Minibinder against Mycoredoxin 1: design notes

The target was Mycoredoxin 1 from Actinomycetes, possibly one domain of the full protein, and the binder was a 94-residue minibinder. The complexes and the verdicts on binding below were all predicted by computer; none was tested in the laboratory.

Target sequence: MSNEQHVTIYAADWCPFCQRLRKALDRTETPYALVDVEADEQASEWVKSVNNGDRIVPTVKYSDGTTATNPAASEVRRKLEELQG
Starting binder sequence: GPEDEPPLVLSEEDRRFLDAFTAVLAAIDALEEGEGSPERLARAMRAIAEIAKNFDGRAFFDRVRRYHSSRMAAEAAEAFEEILREARRFLDEN

Predicted complex (target, then binder):
């Protein structure tokens, strides 16, 4: 019955756009899990697979299997509301 | 082979640079959302200009681009150059 995780951000420490997204979501207390693509080869390959071979971060994976590449925080919040409802 | 480069490892200086750069981006976002202040942005811009005196931010993003070939790394380099230009202009006008 737990819906604890709807949003997973694939990120890298060198990427300021990843930190920008995280800070915006933290400001509104929007929940997410974080995956470091530099520390997880399988995650890195997955990110490439959904971005035409490019390792683009941030890339977000939602609990319904859809993804978003470098989304705005408002887009993530809107999608989360849909998934919670 | 030539593609056997070691993984990118971030030094403390790399991380301080990234923190300062991210703070500018966050201050811009806060202003756009009506929650920030020009004073916060000015402090963040002064901080990145100060770090840039002893840290080559362009070279950092060039290093990242070479290892990862990421379009986002190239976009970050362009954003950094613009922010640094604005920060230096601000300091010169004072």
């Amino acid at each position: 019955m737990s819906n604890e995780q709807h949003v997973t951000i694939y990120a890298a420490d060198w990427c300021p756009f990843c930190q920008r997204l995280r800070k915006a979501l933290d400001r509104t207390e929007t929940p997410y899990a974080l995956v470091d693509v530099e520390a997880d080869e399988q995650a890195s390959e997955w990110v490439k697979s959904v971005n035409n071979g490019d390792r683009i971060v941030p890339t977000v994976k939602y609990s319904d299997g859809t993804t978003a590449t470098n989304p705005a925080a408002s887009e993530v919040r809107r999608k989360l509301e849909e998934l919670q409802g | 082979g030539p593609e056997d480069e070691p993984p990118l490892v971030l030094s403390e200086e790399d991380r301080r640079f990234l923190d300062a750069f991210t703070a500018v981006l966050a201050a811009i976002d806060a202003l756009e959302e009506g929650e920030g202040s020009p004073e916060r942005l000015a402090r963040a811009m002064r901080a990145i200009a100060e770090i840039a005196k002893n840290f080559d931010g362009r070279a950092f993003f060039d290093r990242v681009r070479r290892y990862h070939s990421s379009r986002m790394a190239a976009e970050a380099a362009e954003a950094f150059e613009e922010i640094l230009r604005e920060a230096r202009r601000f300091l010169d006008e004072n």

Mycoredoxins are small redox proteins with a CxxC active-site motif, and here the target's P16 and F17 lie between its two cysteines. The binder sat over this region. Beside it were the target's W14, a large exposed aromatic, and the loop residues R55, I56 and V57. The surroundings were charged: D13, D36, E38, E41 and D54 were acidic, while R20, K23 and R27 were basic.

The starting binder met the site with an N-terminal loop (L8, L10), helix 1 (R15 to E33), helix 3 (F60, F61, V64), and H68 followed by helix 4 (M72, A73, A76). L8, L10, L18, F60, V64, H68 and A73 all touched the target's W14. F21, L25, F61 and A76 reached P16, and R15 paired with D13. Each candidate below was built on the working design, meaning the best design up to that point.

1. The first candidate carried one substitution in helix 3 of the binder, F61M. It was predicted to bind more weakly than the starting design, so F61 stayed. In the working design F61 lay against the target's P16. With M61 the model gave no reliable placement, so its new contacts cannot be read. Methionine is greasy too, but it is flexible and has no aromatic ring, which may suit a spot beside a proline less well.

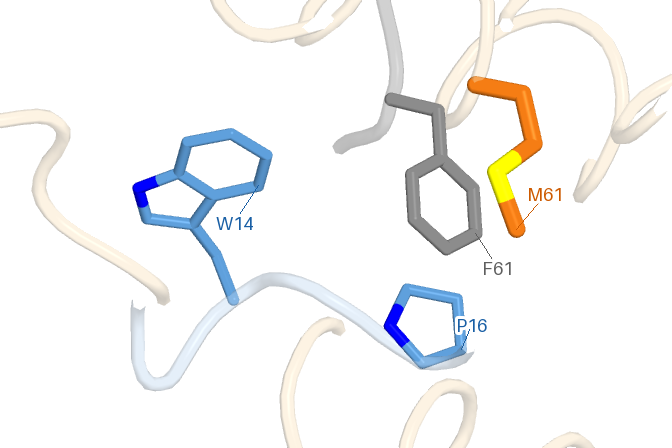
F61M, with the old side chain in gray, the new one in orange and the target's W14 and P16 in blue. The close-ups each come from a single predicted structure, whose polar contacts are dashed; the description keeps to bonds found in a majority of the models.

2. The next substitution, P7R, fell in the binder's N-terminal loop. By the model, this candidate was more likely to bind, and R7 was carried forward. P7 had made no steady contact with the target, whereas R7 came lightly against E38 and A39. A positive charge near the acidic E38 is a plausible source of the gain. In helix 3, F61 picked up contact with the target's W14 while F60 lost it.

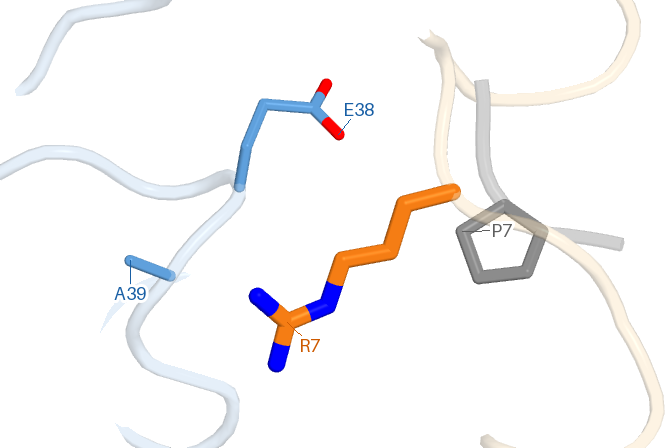
P7R beside the target's E38 and A39.

3. R71S changed a residue near the start of helix 4 in the binder. The substitution was predicted to strengthen binding, and S71 joined the working design. R71 had formed a salt bridge with the target's D54. S71 gave up that charge pairing but hydrogen-bonded to D54 through both its backbone and its side chain. A small polar residue therefore seems able to serve this acidic neighbor without a full charge. F60 and S70 also came to rest on the target's W14.

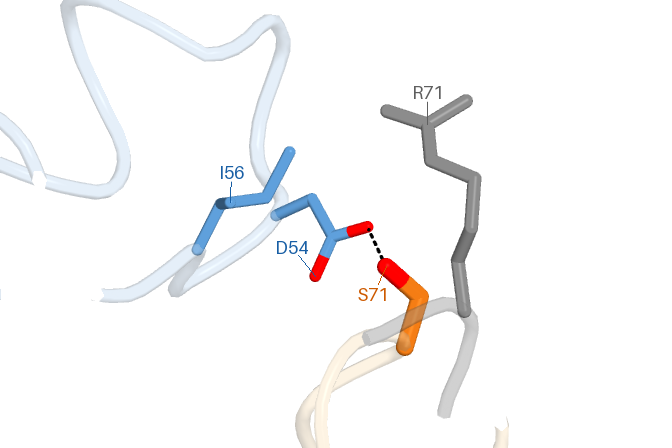
R71S near the target's D54 and I56.

4. F60H put a histidine in helix 3 of the binder. Predicted binding was much weaker, and F60 was kept. F60 had been resting on the target's W14, but H60 made only slight contact with it. Losses spread beyond the substituted position: H68 gave up its hydrogen bond and packing with E38, and S70 came away from W14. Histidine is aromatic but smaller and more polar than phenylalanine, which probably made it a poorer partner in this greasy area.

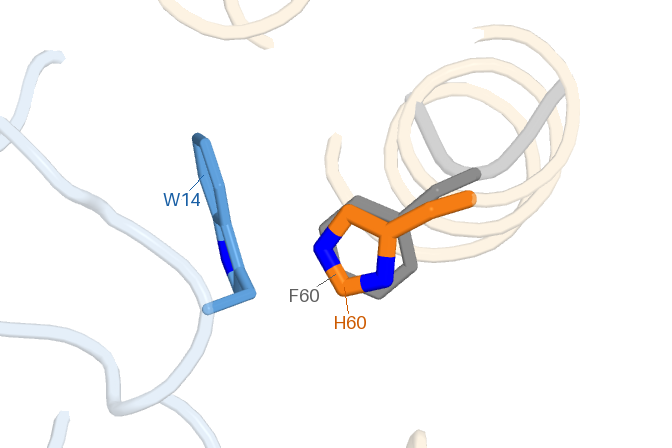
F60H facing the target's W14.

5. This candidate combined two neighboring substitutions in the N-terminal loop, R7A and L8V. Together they were predicted to weaken binding, so the working design retained R7 and L8. By this stage R7 paired with the target's D36 and packed against E38 and A39; A7 kept just a faint contact with E38. V8 still covered W14, and its backbone gained a hydrogen bond to E38, while H68 gained one to W14. The loss of R7's charge may have mattered most, but the two changes were not tested apart.

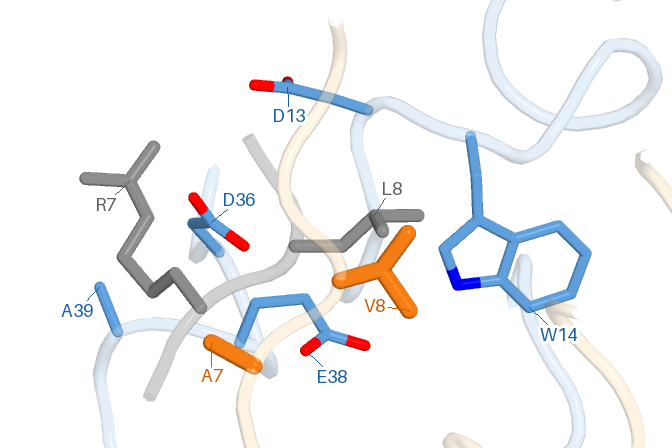
R7A and L8V near the target's D13, W14, D36, E38 and A39.

6. At position 68, in the loop leading into helix 4, histidine was replaced by isoleucine: H68I. The model judged this candidate far less likely to bind, and H68 remained. H68 had hydrogen-bonded to the target's E38 and R55 and packed against both. I68 rested on W14 instead. Isoleucine's side chain cannot form hydrogen bonds, which probably explains part of the drop. Elsewhere, L18 reached P16, S69 reached D54 and the backbone of Y67 bonded to R55, but L10 lost D13, and F60 and S70 both lost W14.

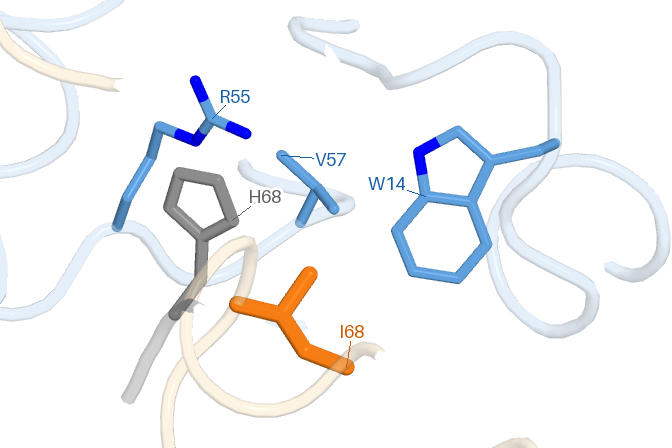
H68I with the old binder laid onto the new pose, near the target's W14, R55 and V57.

7. A73K placed a long, charged side chain in helix 4 of the binder. Binding was predicted to be much weaker, and A73 was retained. The alanine had fitted against the target's W14, while the lysine had no dependable position in the model. Lysine is far bulkier than alanine and carries a charge, so a likely reading is that this close contact had no room for it.

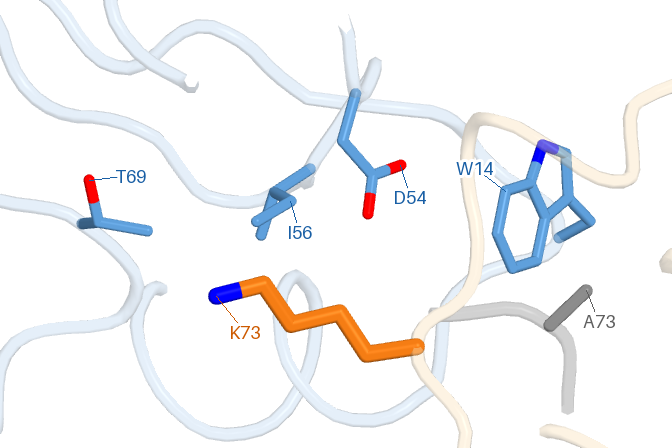
A73K laid onto the earlier design's pose, near the target's W14, D54, I56 and T69.

8. Two helix 1 substitutions came together here, R15A and L25S. The pair was predicted to weaken binding severely, and neither was adopted. R15 had formed a salt bridge with the target's D13, and L25 had packed on P16, F17 and R20. Neither A15 nor S25 could be placed with confidence. Alanine cannot pair with an acid, and serine is smaller and more polar than leucine, so both changes may have hurt; this candidate cannot divide the blame.

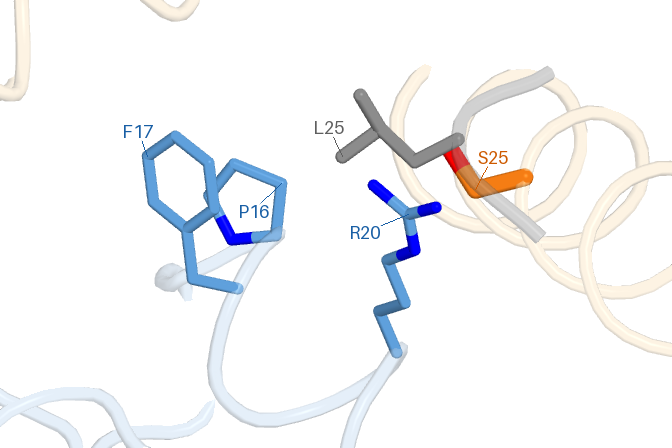
L25S near the target's P16, F17 and R20.

9. T22V in helix 1 was paired with M72S in helix 4. Predicted binding was stronger, and both V22 and S72 entered the working design. T22 had packed on the target's Q19 and K23; V22 kept those contacts and added P16. M72 had packed on F17 and I56, whereas the side chain of S72 hydrogen-bonded to the backbone of V57. Greasier valine beside a proline is a reasonable source of some of the gain, but the two substitutions were not separated. F60 and S70 lost their packing on W14, so the improvement did not depend on those contacts.

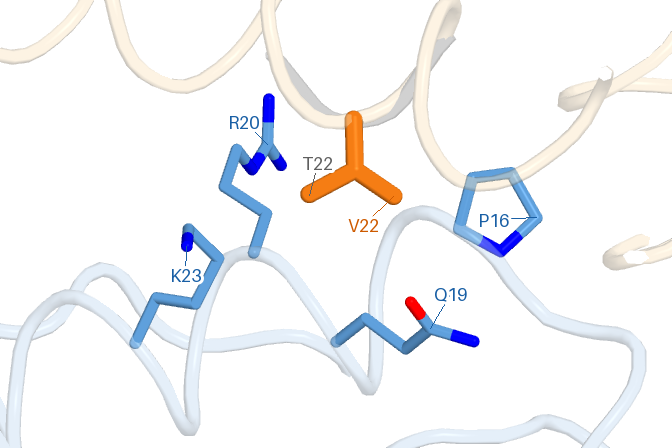
T22V near the target's P16, Q19, R20 and K23.

10. I83V was a modest trim in helix 4 of the binder, away from the target. Even so, the model rated the candidate far less likely to bind, and I83 was kept. Neither the isoleucine nor the valine made a steady contact with the target, and no other contact was seen to change. The interface does not explain this result.

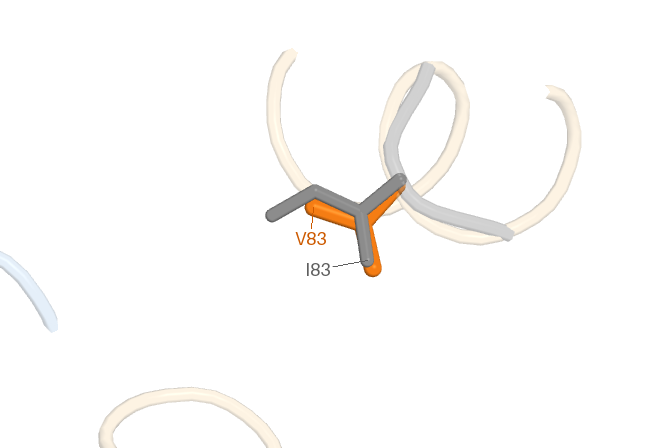
I83V, with no target residue close enough to be drawn.

11. F60H returned, this time on the newer working design and together with S72P in helix 4. The combination was predicted to weaken binding greatly, leaving F60 and S72 in place. F60 had only a light touch on the target's W14 here, and H60 had no steady contact at all. P72 packed on I56 but lost the hydrogen bond to the backbone of V57. S71 lost its side-chain bond to D54, S70 its bond to the backbone of R55, and L25 its packing on P16. Histidine at 60 had already fared very badly alone, so it may account for much of the drop; the cost of proline remains unknown.

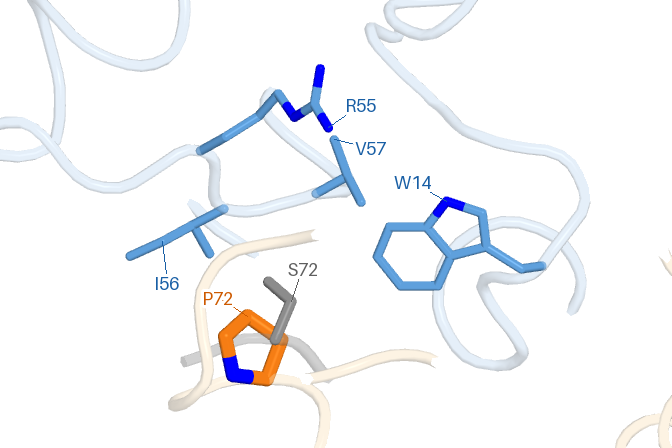
S72P near the target's W14, R55, I56 and V57.

12. L10M in the N-terminal loop was joined by E75Q in helix 4. The model saw no real change in binding, and the working design stayed as it was. M10 packed on the target's D13 and W14 just as L10 had, and Q75 stayed on F17 as E75 had. L25 lost its contact with F17. Leucine and methionine are similar in size and greasiness, which fits the flat result.

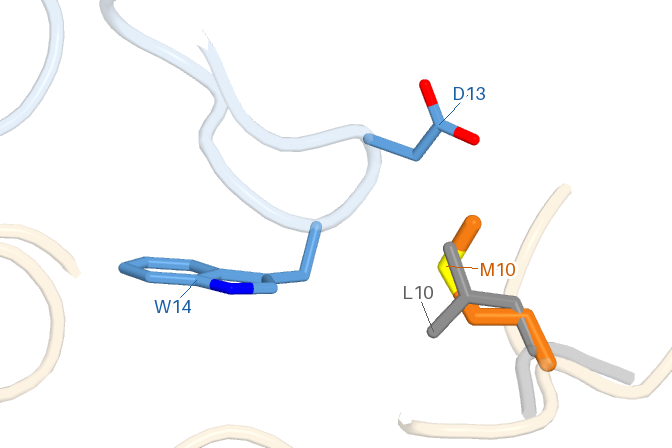
L10M near the target's D13 and W14.

13. Two tyrosines went into the N-terminal loop, R7Y and L10Y. Predicted binding was about level with that of the working design, which kept R7 and L10. Y7 lost every steady contact, including the salt bridge to the target's D36. Y10 kept D13 and W14, packed on E38 as well, and hydrogen-bonded to E38 and to the backbone of W14. F60 and S70 regained W14, while H68 lost its bond to R55. The new contacts of Y10 may have offset the loss of R7, though the pair does not prove it.

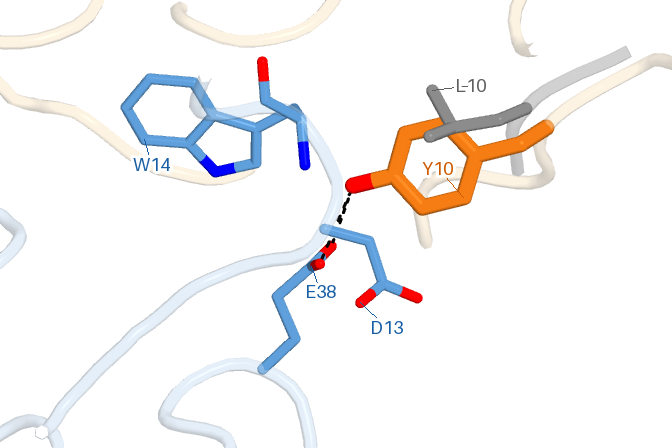
L10Y near the target's D13, W14 and E38.

14. D4L changed a residue close to the binder's N-terminus. It left predicted binding essentially where it was, and D4 stayed. Neither side chain made a steady contact with the target, in keeping with the small effect. The one recorded shift was at L25, which no longer packed on F17.

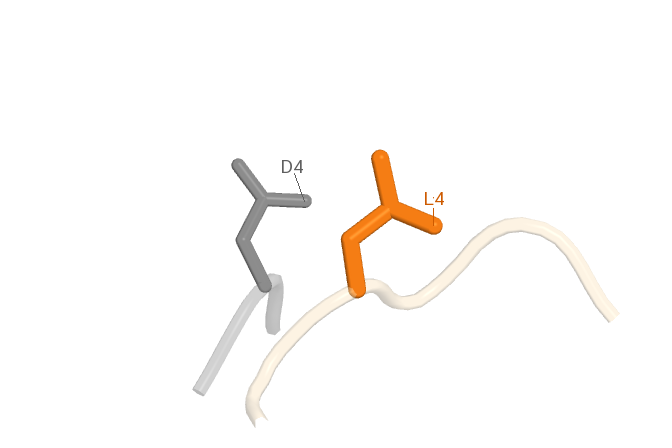
D4L, with no target residue close enough to be drawn.

15. D4L appeared again, now alongside V64A in helix 3. This candidate was judged about as likely to bind as the working design, so D4 and V64 were retained. L4 now packed on the target's E41, and A64 still reached W14 despite its smaller side chain. E5 formed a salt bridge with R55, F60 regained W14, and H68 exchanged its bond to E38 for a backbone bond to R55. As D4L alone had also changed little, trimming V64 seems to have cost little in this setting.

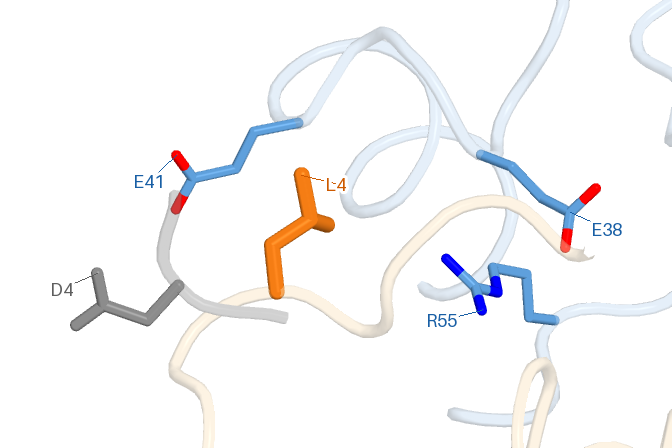
D4L with the old binder laid onto the new pose, near the target's E38, E41 and R55.

16. Helix 1 received two substitutions, L18P and E33L. They were predicted to weaken binding drastically, and L18 and E33 stayed. L18 had packed on the target's W14, while E33 had no steady contact in the working design. Neither P18 nor L33 was placed reliably. Proline is known to disrupt helices, so L18P is the likelier culprit, although the two were not tried separately.

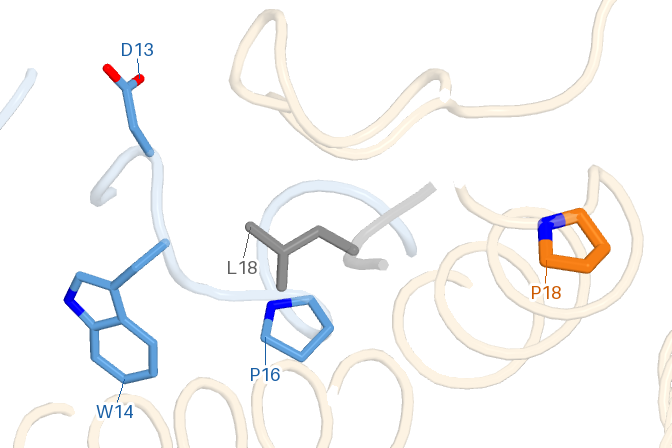
L18P laid onto the earlier design's pose, near the target's D13, W14 and P16.

17. L8F in the N-terminal loop was combined with V22L in helix 1. The model made this candidate much less likely to bind, and L8 and V22 were kept. L8 had packed on the target's W14, but F8 lost steady contact altogether. L22 held on to Q19 and K23 and gained R20, yet lost P16. H68 also lost its bond to R55. Both new side chains were larger than the old, and extra bulk may have fitted poorly at one position or both.

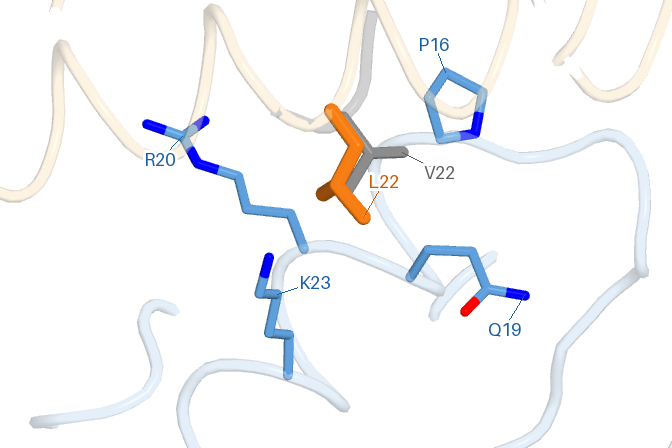
V22L near the target's P16, Q19, R20 and K23.

18. F21M tested a second phenylalanine, this one in helix 1 of the binder. Binding was predicted to be far weaker, and F21 remained. M21 still packed on the target's P16 and even added F17, but the binder as a whole settled into a different pose. Local contacts alone therefore do not explain the drop. As with F61M, losing the rigid aromatic ring may be part of it.

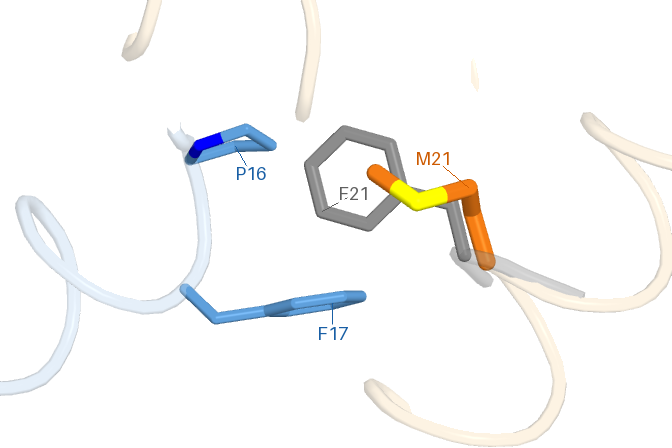
F21M with the old binder laid onto the new pose, near the target's P16 and F17.

19. E75R reversed a charge in helix 4 of the binder. The model predicted no meaningful difference in binding, and E75 was left in place. Glutamate and arginine both packed on the target's F17. With Q75 also tolerated earlier, charge at this position seems to matter little.

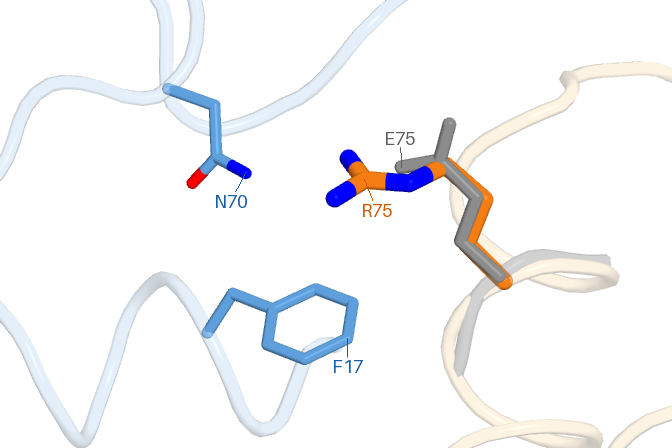
E75R near the target's F17 and N70.

The best design overall was the one reached with candidate 9, carrying P7R, T22V, R71S and M72S. It was predicted to bind far more strongly than the starting design.

Final binder sequence: GPEDEPRLVLSEEDRRFLDAFVAVLAAIDALEEGEGSPERLARAMRAIAEIAKNFDGRAFFDRVRRYHSSSSAAEAAEAFEEILREARRFLDEN

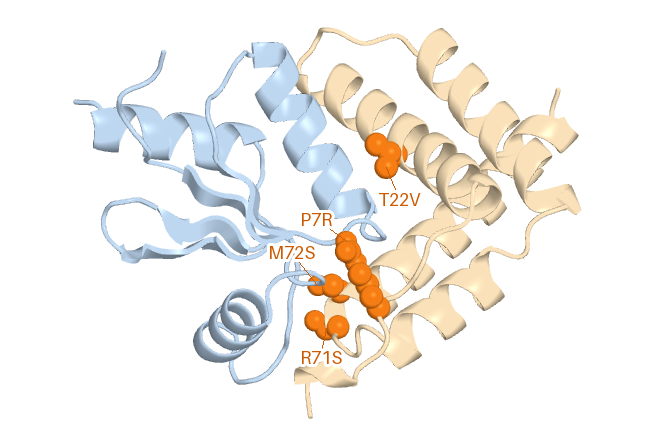
The whole final complex, with the target in pale blue, the binder in pale orange and the side chains that differ from the start as orange spheres.

What this target wants from a binder

The predictions favor a greasy surface over the target's W14, P16 and F17. In the final design L8, L10, L18, V64 and A73 covered W14, while F21, V22, L25 and A76 reached P16. Phenylalanine looked best kept at 21 and 61, where methionine was predicted to be worse, and at 60, where histidine did very badly both alone and in a pair. F60 did not need steady contact with W14 for the design to score well, so its role is not fully explained. Position 10 was more forgiving: methionine and tyrosine each held predicted binding level, though both were tried with a second change.

Size mattered as well. A small residue is favored at 73, where lysine fared very badly. Valine at 22 came with a gain and leucine with a large loss, but each had a partner substitution, so that preference is tentative.

Around the greasy center, polar and charged groups should match the target. The predictions favor arginine at 7, near D36 and E38, and R15 pairs sensibly with D13, though its value was never isolated. H68 is worth keeping for its hydrogen bonds to E38 and R55. Serine suits 71, beside D54, and is a reasonable choice at 72, where it reaches the backbone of V57. One blemish remains: the binder's E3 sits near the target's E41, and like charges repel.

Proline within the binder's helices is best avoided, although both trials of it included another change. Positions 4 and 75 tolerated substitution and offer some freedom. I83 does not, even though it touches nothing on the target: a residue away from the interface can still matter to the prediction.